# Designing a minibinder against a MazG pyrophosphohydrolase

Our target is a MazG nucleotide pyrophosphohydrolase from Cellulosilyticum, or possibly one domain of it. The site is a helical surface with both hydrophobic and charged side chains.

Target sequence: MGLVELYQSYSEINRDYMTFIEETVSIDFKNNQPEEILQLLTQAKKGFEELIAASNEIELREADETNFKDLKYLLVDALFLAIDLLDFYKAGEEGRFKMRVLNHLNKKRRAEMFNEANQMGCPIKQM

Starting binder, 79 residues: MIERLVKELEAADEEGAPEILSNFAEEYYEKRGIGSVNRDEVELFAEVFYDNIKDNSDEDLEYYVERFLKHVESLSRSQ

Backbone model:
């Protein structure tokens, strides 16, 4: 698996994952299928774990080092979110779940504002 | 291990905390018998975790230390 393919895989998993958790929080967990929440978060966690493992196998060109570092950060960050959300949901800690999601979104928003101001040209958003 | 980490983090300033977390993650992997540990990877784990908690300090320090170890454990399984 090359760097471009790794980034594409991350983007596909993360898009569905973030869409789901944003909707779940916005409707205050009124989705009546707890199994669906657990399944999606478990699948996302597995997906990010597999991509992190695959990232350790990539042969890097010097030109790719910055983009790879940025992608690795995004993978680990997404995995840490999945770990927290699973734990909080299983423990019935919906308040911590919501706060963790909101803090994550605020972090991404700050990273987007930083990248726009600096016009870094990086295809991967930074914190 | 947890009590030591809590004590070191209580004594550290914000600049020192990621290094302390990195050192403890390395020690955790060594205790688990995981072979060579990539220091850059461990530093990334500590950086990401610290970034996630630095603006969300509603919990006591022991709680965050326990969260950190759960994250480190999960990453050790992906290898």
């Amino acid at each position: 698996m090359g760097l471009v393919e790794l980034y594409q895989s991350y983007s596909e998993i993360n898009r569905d994952y973030m869409t789901f958790i944003e909707e779940t929080v916005s409707i205050d967990f009124k989705n009546n299928q707890p199994e669906e929440i657990l399944q999606l978060l478990t699948q996302a966690k597995k997906g990010f774990e597999e991509l992190i493992a695959a990232s350790n196998e990539i042969e890097l060109r010097e030109a790719d080092e910055t983009n790879f570092k940025d992608l690795k950060y995004l993978l680990v960050d997404a995995l840490f979110l999945a770990i927290d959300l699973l734990d909080f949901y299983k423990a019935g800690e919906e308040g911590r779940f919501k706060m963790r999601v909101l803090n994550h979104l605020n972090k991404k928003r700050r990273a987007e504002m930083f990248n726009e101001a600096n016009q870094m040209g990086c295809p991967i958003k930074q914190m | 291990m947890i009590e030591r980490l809590v004590k070191e983090l209580e004594a550290a300033d914000e600049e020192g905390a990621p290094e302390i977390l990195s050192n403890f993650a390395e020690e955790y992997y060594e205790k688990r018998g995981i072979g060579s540990v990539n220091r850059d990877e461990v530093e990334l784990f500590a950086e990401v975790f610290y970034d996630n908690i630095k603006d969300n300090s509603d919990e006591d320090l022991e709680y965050y230390v326990e969260r950190f170890l759960k994250h480190v454990e999960s990453l050790s399984r992906s290898q």

The binder's third and fourth helices meet target Tyr73, Val76, Phe80 and Ile83, along with charged neighbours such as Asp84 and Asp87. However plausible they look, all structures and binding effects here are predictions, not measurements.

Each round modifies the parent, the best design so far. Residues are the binder's unless assigned to the target.

## Round 1: E47Q and R67K

Glu47 rests against target Tyr73, and Arg67 forms salt bridges with target Asp84 and Asp87. Is binding gained or reduced with E47Q and R67K?

Reduced, by prediction. Gln47 makes no lasting contact, and Lys67 bridges only to target Asp84. Lysine probably cannot span both carboxylates as arginine's broad guanidinium does.

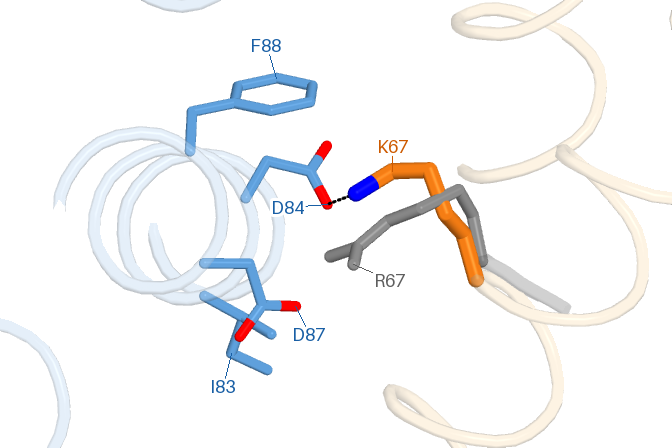
R67K beside target Asp84 and Asp87, with the old side chain gray, the new one orange and target residues blue. The close-ups each come from a single predicted structure, whose polar contacts are dashed; the text counts only contacts that most of the models share.

## Round 2: E59Q and S78N

Loop residue Glu59 pairs with target Arg96, while Ser78 in helix 4 touches target Glu49. Would E59Q and S78N leave binding unaffected?

Yes, predicted binding is essentially unaffected, and the parent stays. Gln59 loses the salt bridge while Asn78 adds a hydrogen bond to target Glu49, perhaps compensating.

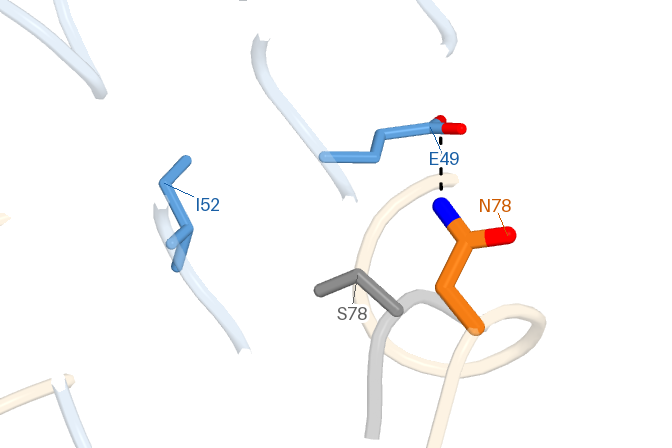
S78N near target Glu49 and Ile52.

## Round 3: E59Y and K70H

Glu59 and Lys70 form salt bridges with target Arg96 and Asp87, respectively. How would E59Y and K70H change engagement?

They weaken it in the model. Tyr59 only grazes target Met99, and His70 holds target Asp87 by a hydrogen bond. Giving up both charge pairs is the likely cost.

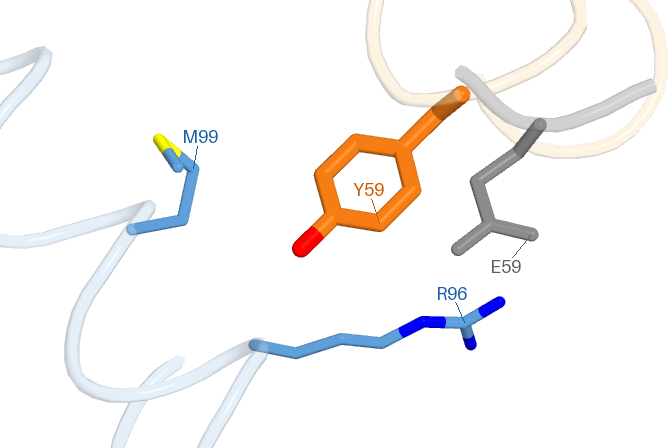
E59Y near target Arg96 and Met99.

## Round 4: V48W and S78N

Val48 in helix 3 nestles among target Tyr73, Val76, Asp77 and Phe80; Ser78 meets target Glu49. Should V48W and S78N go into affinity maturation?

No; they are predicted to undermine binding severely, and no reliable bound arrangement emerges. Since round 2 tolerates Asn78, suspicion falls on tryptophan overfilling valine's space.

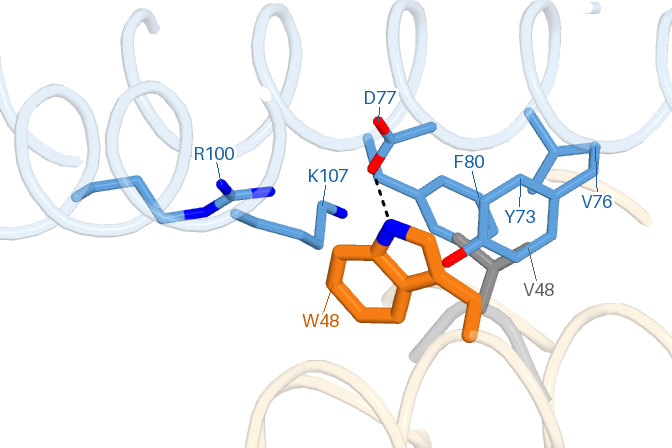
V48W among target Tyr73, Val76, Asp77 and Phe80.

## Round 5: F49L and R67N

Phe49 lies against target Phe80, and Arg67 spans target Asp84 and Asp87. Do F49L and R67N compromise recognition?

Yes, predicted recognition suffers. Leu49 scarcely reaches target Phe80, and Asn67 offers just a hydrogen bond to target Asp84. Lost aromatic packing, lost charge or both could be responsible.

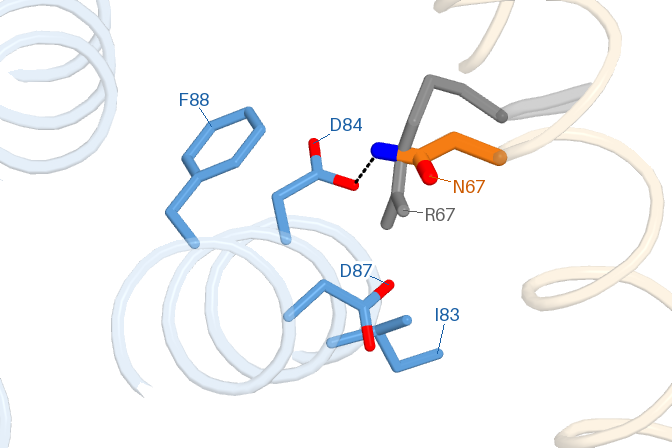
R67N beside target Asp84 and Asp87.

## Round 6: V42I and H71L

Val42 has no stable target contact. His71 touches target Phe80 and Ile83, hydrogen-bonding to the former's backbone and to target Asp84. Is binding gained or reduced with V42I and H71L?

Neither; computed binding is about the same, so the parent stays. Ile42 remains unengaged, and Leu71 still touches target Phe80. The histidine's hydrogen bonds appear dispensable, perhaps because neighbouring contacts adjust.

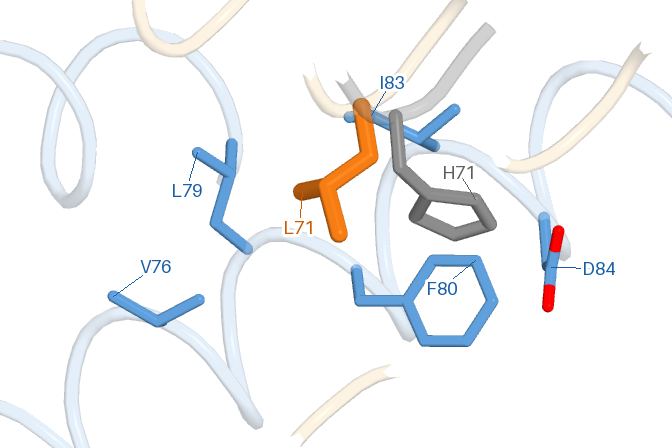
H71L near target Phe80, Ile83 and Asp84.

## Round 7: E14K and N52Y

Loop residue Glu14 has no regular target partner, whereas Asn52 in helix 3 hydrogen-bonds to target Asp77 and Lys107. Is it true that E14K and N52Y would leave binding unaffected?

No, binding is expected to drop. Lys14 finds no partner either, and Tyr52 trades the hydrogen bonds for packing against target Arg100. That trade seems the likelier cause, though the charge reversal may contribute.

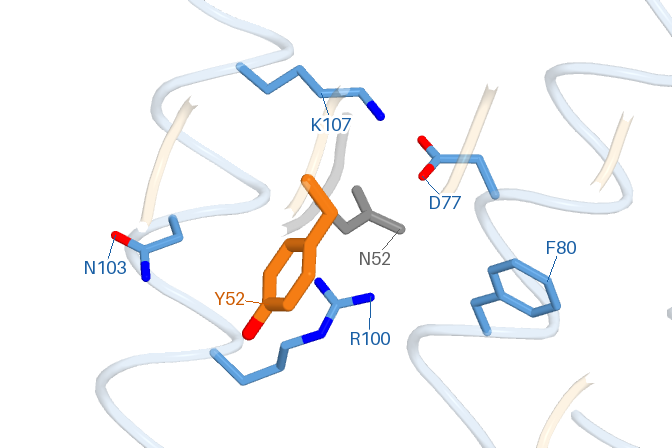
N52Y among target Asp77, Arg100 and Lys107.

## Round 8: F45V and H71S

Phe45 covers target Val76, and His71 meets target Phe80, Ile83 and Asp84. How would F45V and H71S change engagement?

They leave modelled engagement about unchanged and are not kept. Val45 brushes target Phe80, which Ser71 also contacts. New hydrogen bonds elsewhere, to target Arg100 and Asn103, may offset the losses.

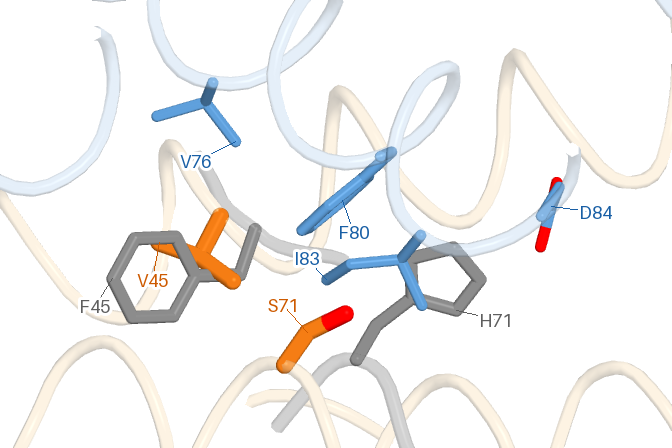
H71S and F45V near target Val76, Phe80, Ile83 and Asp84.

## Round 9: E41A and R67M

Glu41 in helix 3 pairs with target Lys72, and Arg67 with target Asp84 and Asp87. Do E41A and R67M belong in affinity maturation?

No; they seem to undermine predicted binding. Ala41 loses contact, and Met67 merely skims the aspartates. The Glu41 bridge also disappears in round 2 without net harm, which suggests that arginine's charge matters more.

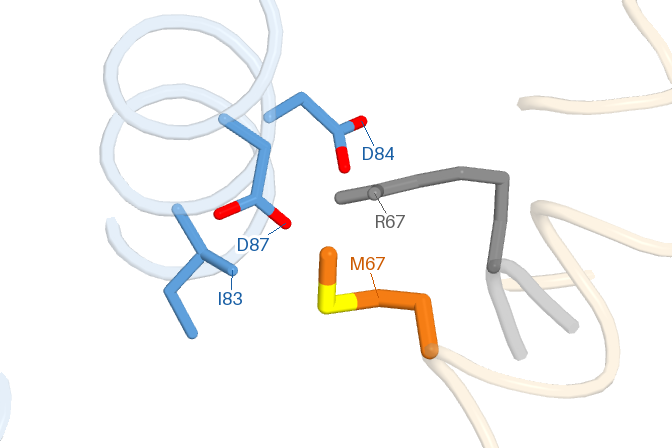
R67M beside target Ile83, Asp84 and Asp87.

## Round 10: F45Y and N52E

Phe45 touches target Val76, while Asn52 links target Asp77 and Lys107. Do F45Y and N52E compromise recognition?

No, predicted recognition is essentially unaffected, and the parent remains. Tyr45 preserves the packing, while Glu52 forms a salt bridge with target Arg100 that plausibly replaces asparagine's hydrogen bonds.

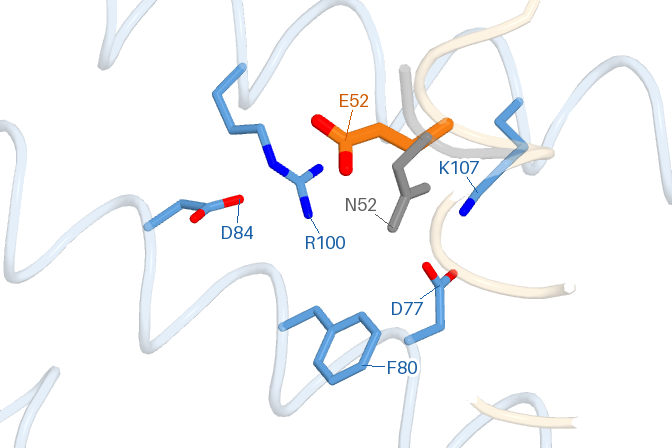
N52E among target Asp77, Arg100 and Lys107.

## Round 11: L44F and R67Q

Leu44 in helix 3 fits against target Lys72, Tyr73 and Val76; Arg67 holds target Asp84 and Asp87. Is binding gained or reduced with L44F and R67Q?

Sharply reduced, in the prediction. Phe44 keeps leucine's partners and adds target Lys69, but Gln67 hardly reaches target Ile83 and Asp87. The missing salt bridges probably hurt, and the larger ring may disturb the fit.

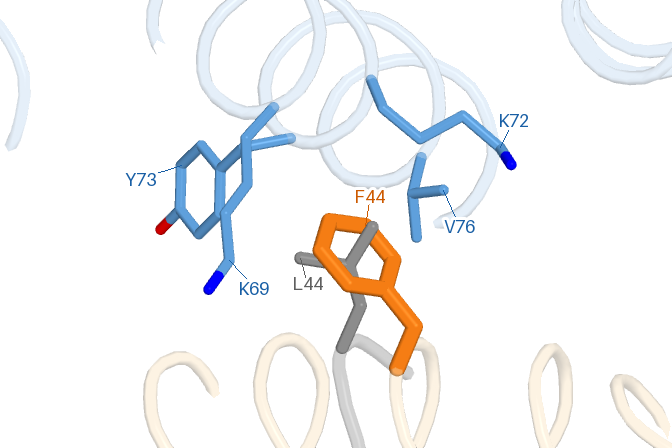
L44F against target Lys69, Lys72, Tyr73 and Val76.

## Round 12: L44K and L75M

Leu44 contacts target Lys72, Tyr73 and Val76, and Leu75 in helix 4 contacts target Leu79 and Phe80. Would L44K and L75M leave binding unaffected?

No, predicted binding falls steeply, and the binder cannot be placed with confidence. A positive charge in a hydrophobic contact beside target Lys72 is a plausible cause, though methionine cannot be cleared.

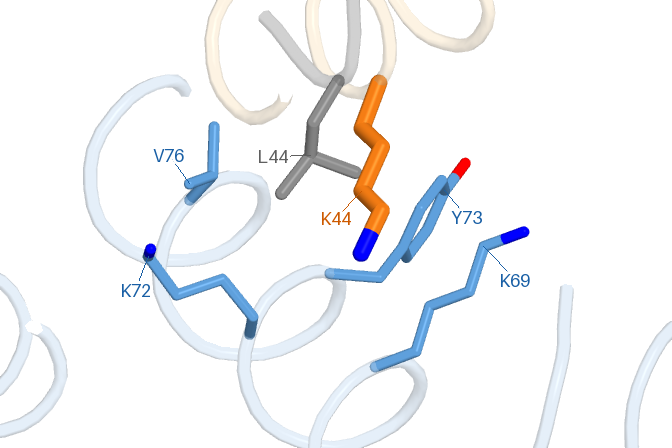
L44K, overlaid on the parent's pose, near target Lys69, Lys72, Tyr73 and Val76.

## Round 13: V48Y and H71A

Val48 sits among target Tyr73, Val76, Asp77 and Phe80, and His71 against target Phe80, Ile83 and Asp84. How would V48Y and H71A change engagement?

They greatly weaken computed engagement, leaving no trustworthy complex. Position 71 accepts leucine and serine in earlier rounds, so a bulky aromatic at 48 is again the likely problem.

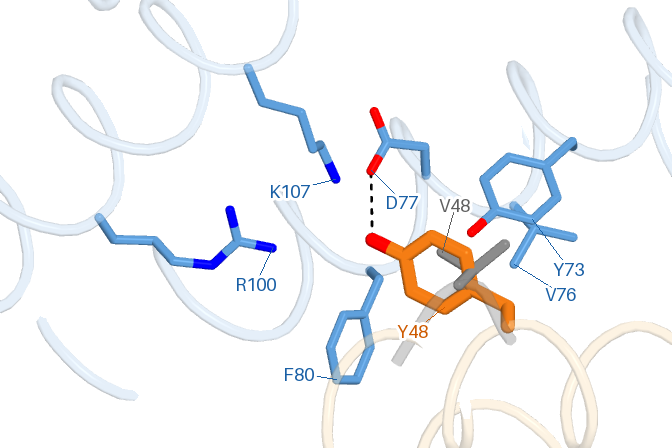
V48Y among target Tyr73, Val76, Asp77 and Phe80.

## Round 14: S74I and S78L

Toward the end of helix 4, Ser74 touches target Ile83 and Ser78 touches target Glu49. Should S74I and S78L go into affinity maturation?

Yes; they are predicted to boost binding, and this variant becomes the parent. Both contacts persist, and Leu78 also reaches target Ile52, although Leu75 leaves target Leu79. Larger aliphatic side chains probably cover these target isoleucines better, but neither substitution is tested alone.

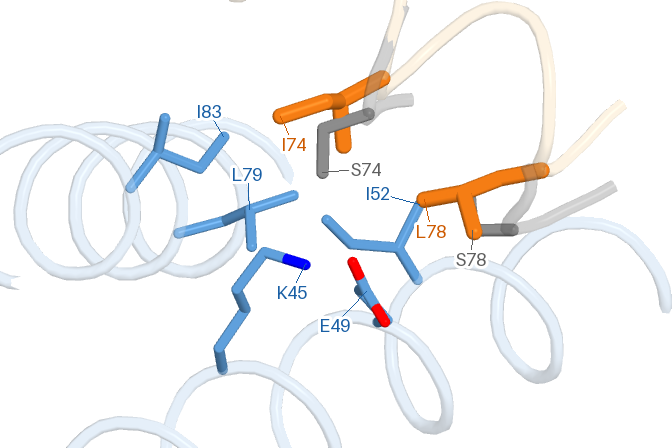
S74I and S78L near target Glu49, Ile52 and Ile83.

## Round 15: N52D and E59D

In the new parent, Asn52 still bonds to target Asp77 and Lys107, and Glu59 to target Arg96. Do N52D and E59D compromise recognition?

Yes, according to the model. Asp52 gains salt bridges with target Arg100 and Lys107 but sits close to the negative target Asp77, while Asp59 loses its partner. Repulsion, shorter reach or both may outweigh the gains.

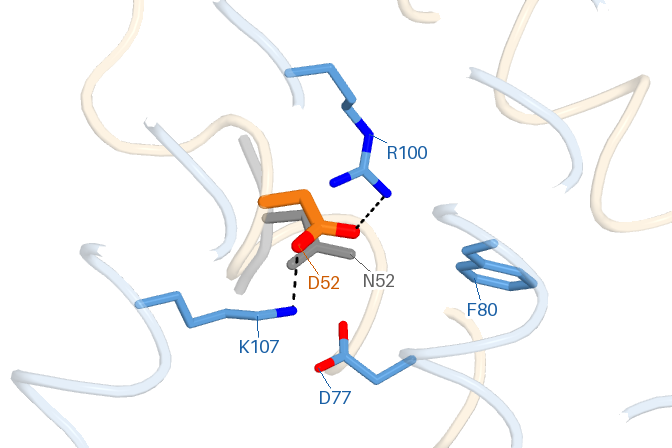
N52D among target Asp77, Arg100 and Lys107.

## Round 16: Y63F and L75I

In the parent's helix 4, Tyr63 lies against target Phe88 and Arg96, and Leu75 against target Phe80. Is binding gained or reduced with Y63F and L75I?

Gained, by prediction, and both are kept. Phe63 retains its partners, Ile75 shifts to target Val76 and Leu79, and Arg67 now touches target Phe88. Better hydrophobic fit is a reasonable explanation, though the credit cannot be divided.

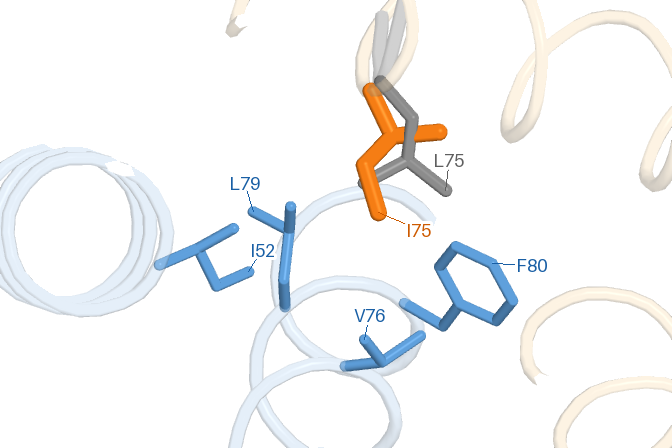
L75I near target Val76, Leu79 and Phe80.

## What this target wants

The best design carries Y63F, S74I, L75I and S78L. It is predicted to bind far better than the start, with a confidently modelled interface.

Final sequence: MIERLVKELEAADEEGAPEILSNFAEEYYEKRGIGSVNRDEVELFAEVFYDNIKDNSDEDLEFYVERFLKHVEIISRLQ

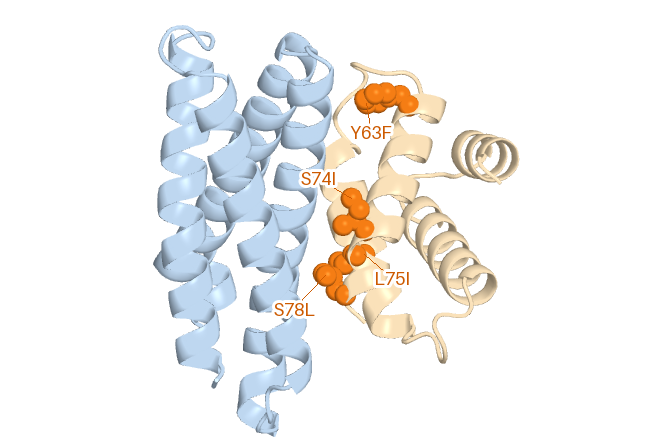
The final complex, with the target pale blue, the binder pale orange and the substituted side chains as orange spheres.

The predictions favor a hydrophobic face on helix 4: Phe63 against target Phe88, and aliphatic Ile74, Ile75 and Leu78 over target Ile83, Val76, Leu79 and Ile52. On helix 3, they favor keeping Leu44, compact Val48 and aromatic Phe49 around target Tyr73, Val76 and Phe80.

Among polar contacts, they favor Arg67 across target Asp84 and Asp87; every variant replacing it fares worse, though always with another substitution present. They also support keeping the charges of Glu59 and Lys70, and asparagine or glutamate at 52. Positions 45 and 71 look more forgiving.

The predictions argue against large aromatics at 48, lysine and possibly phenylalanine at 44, and tyrosine or aspartate at 52.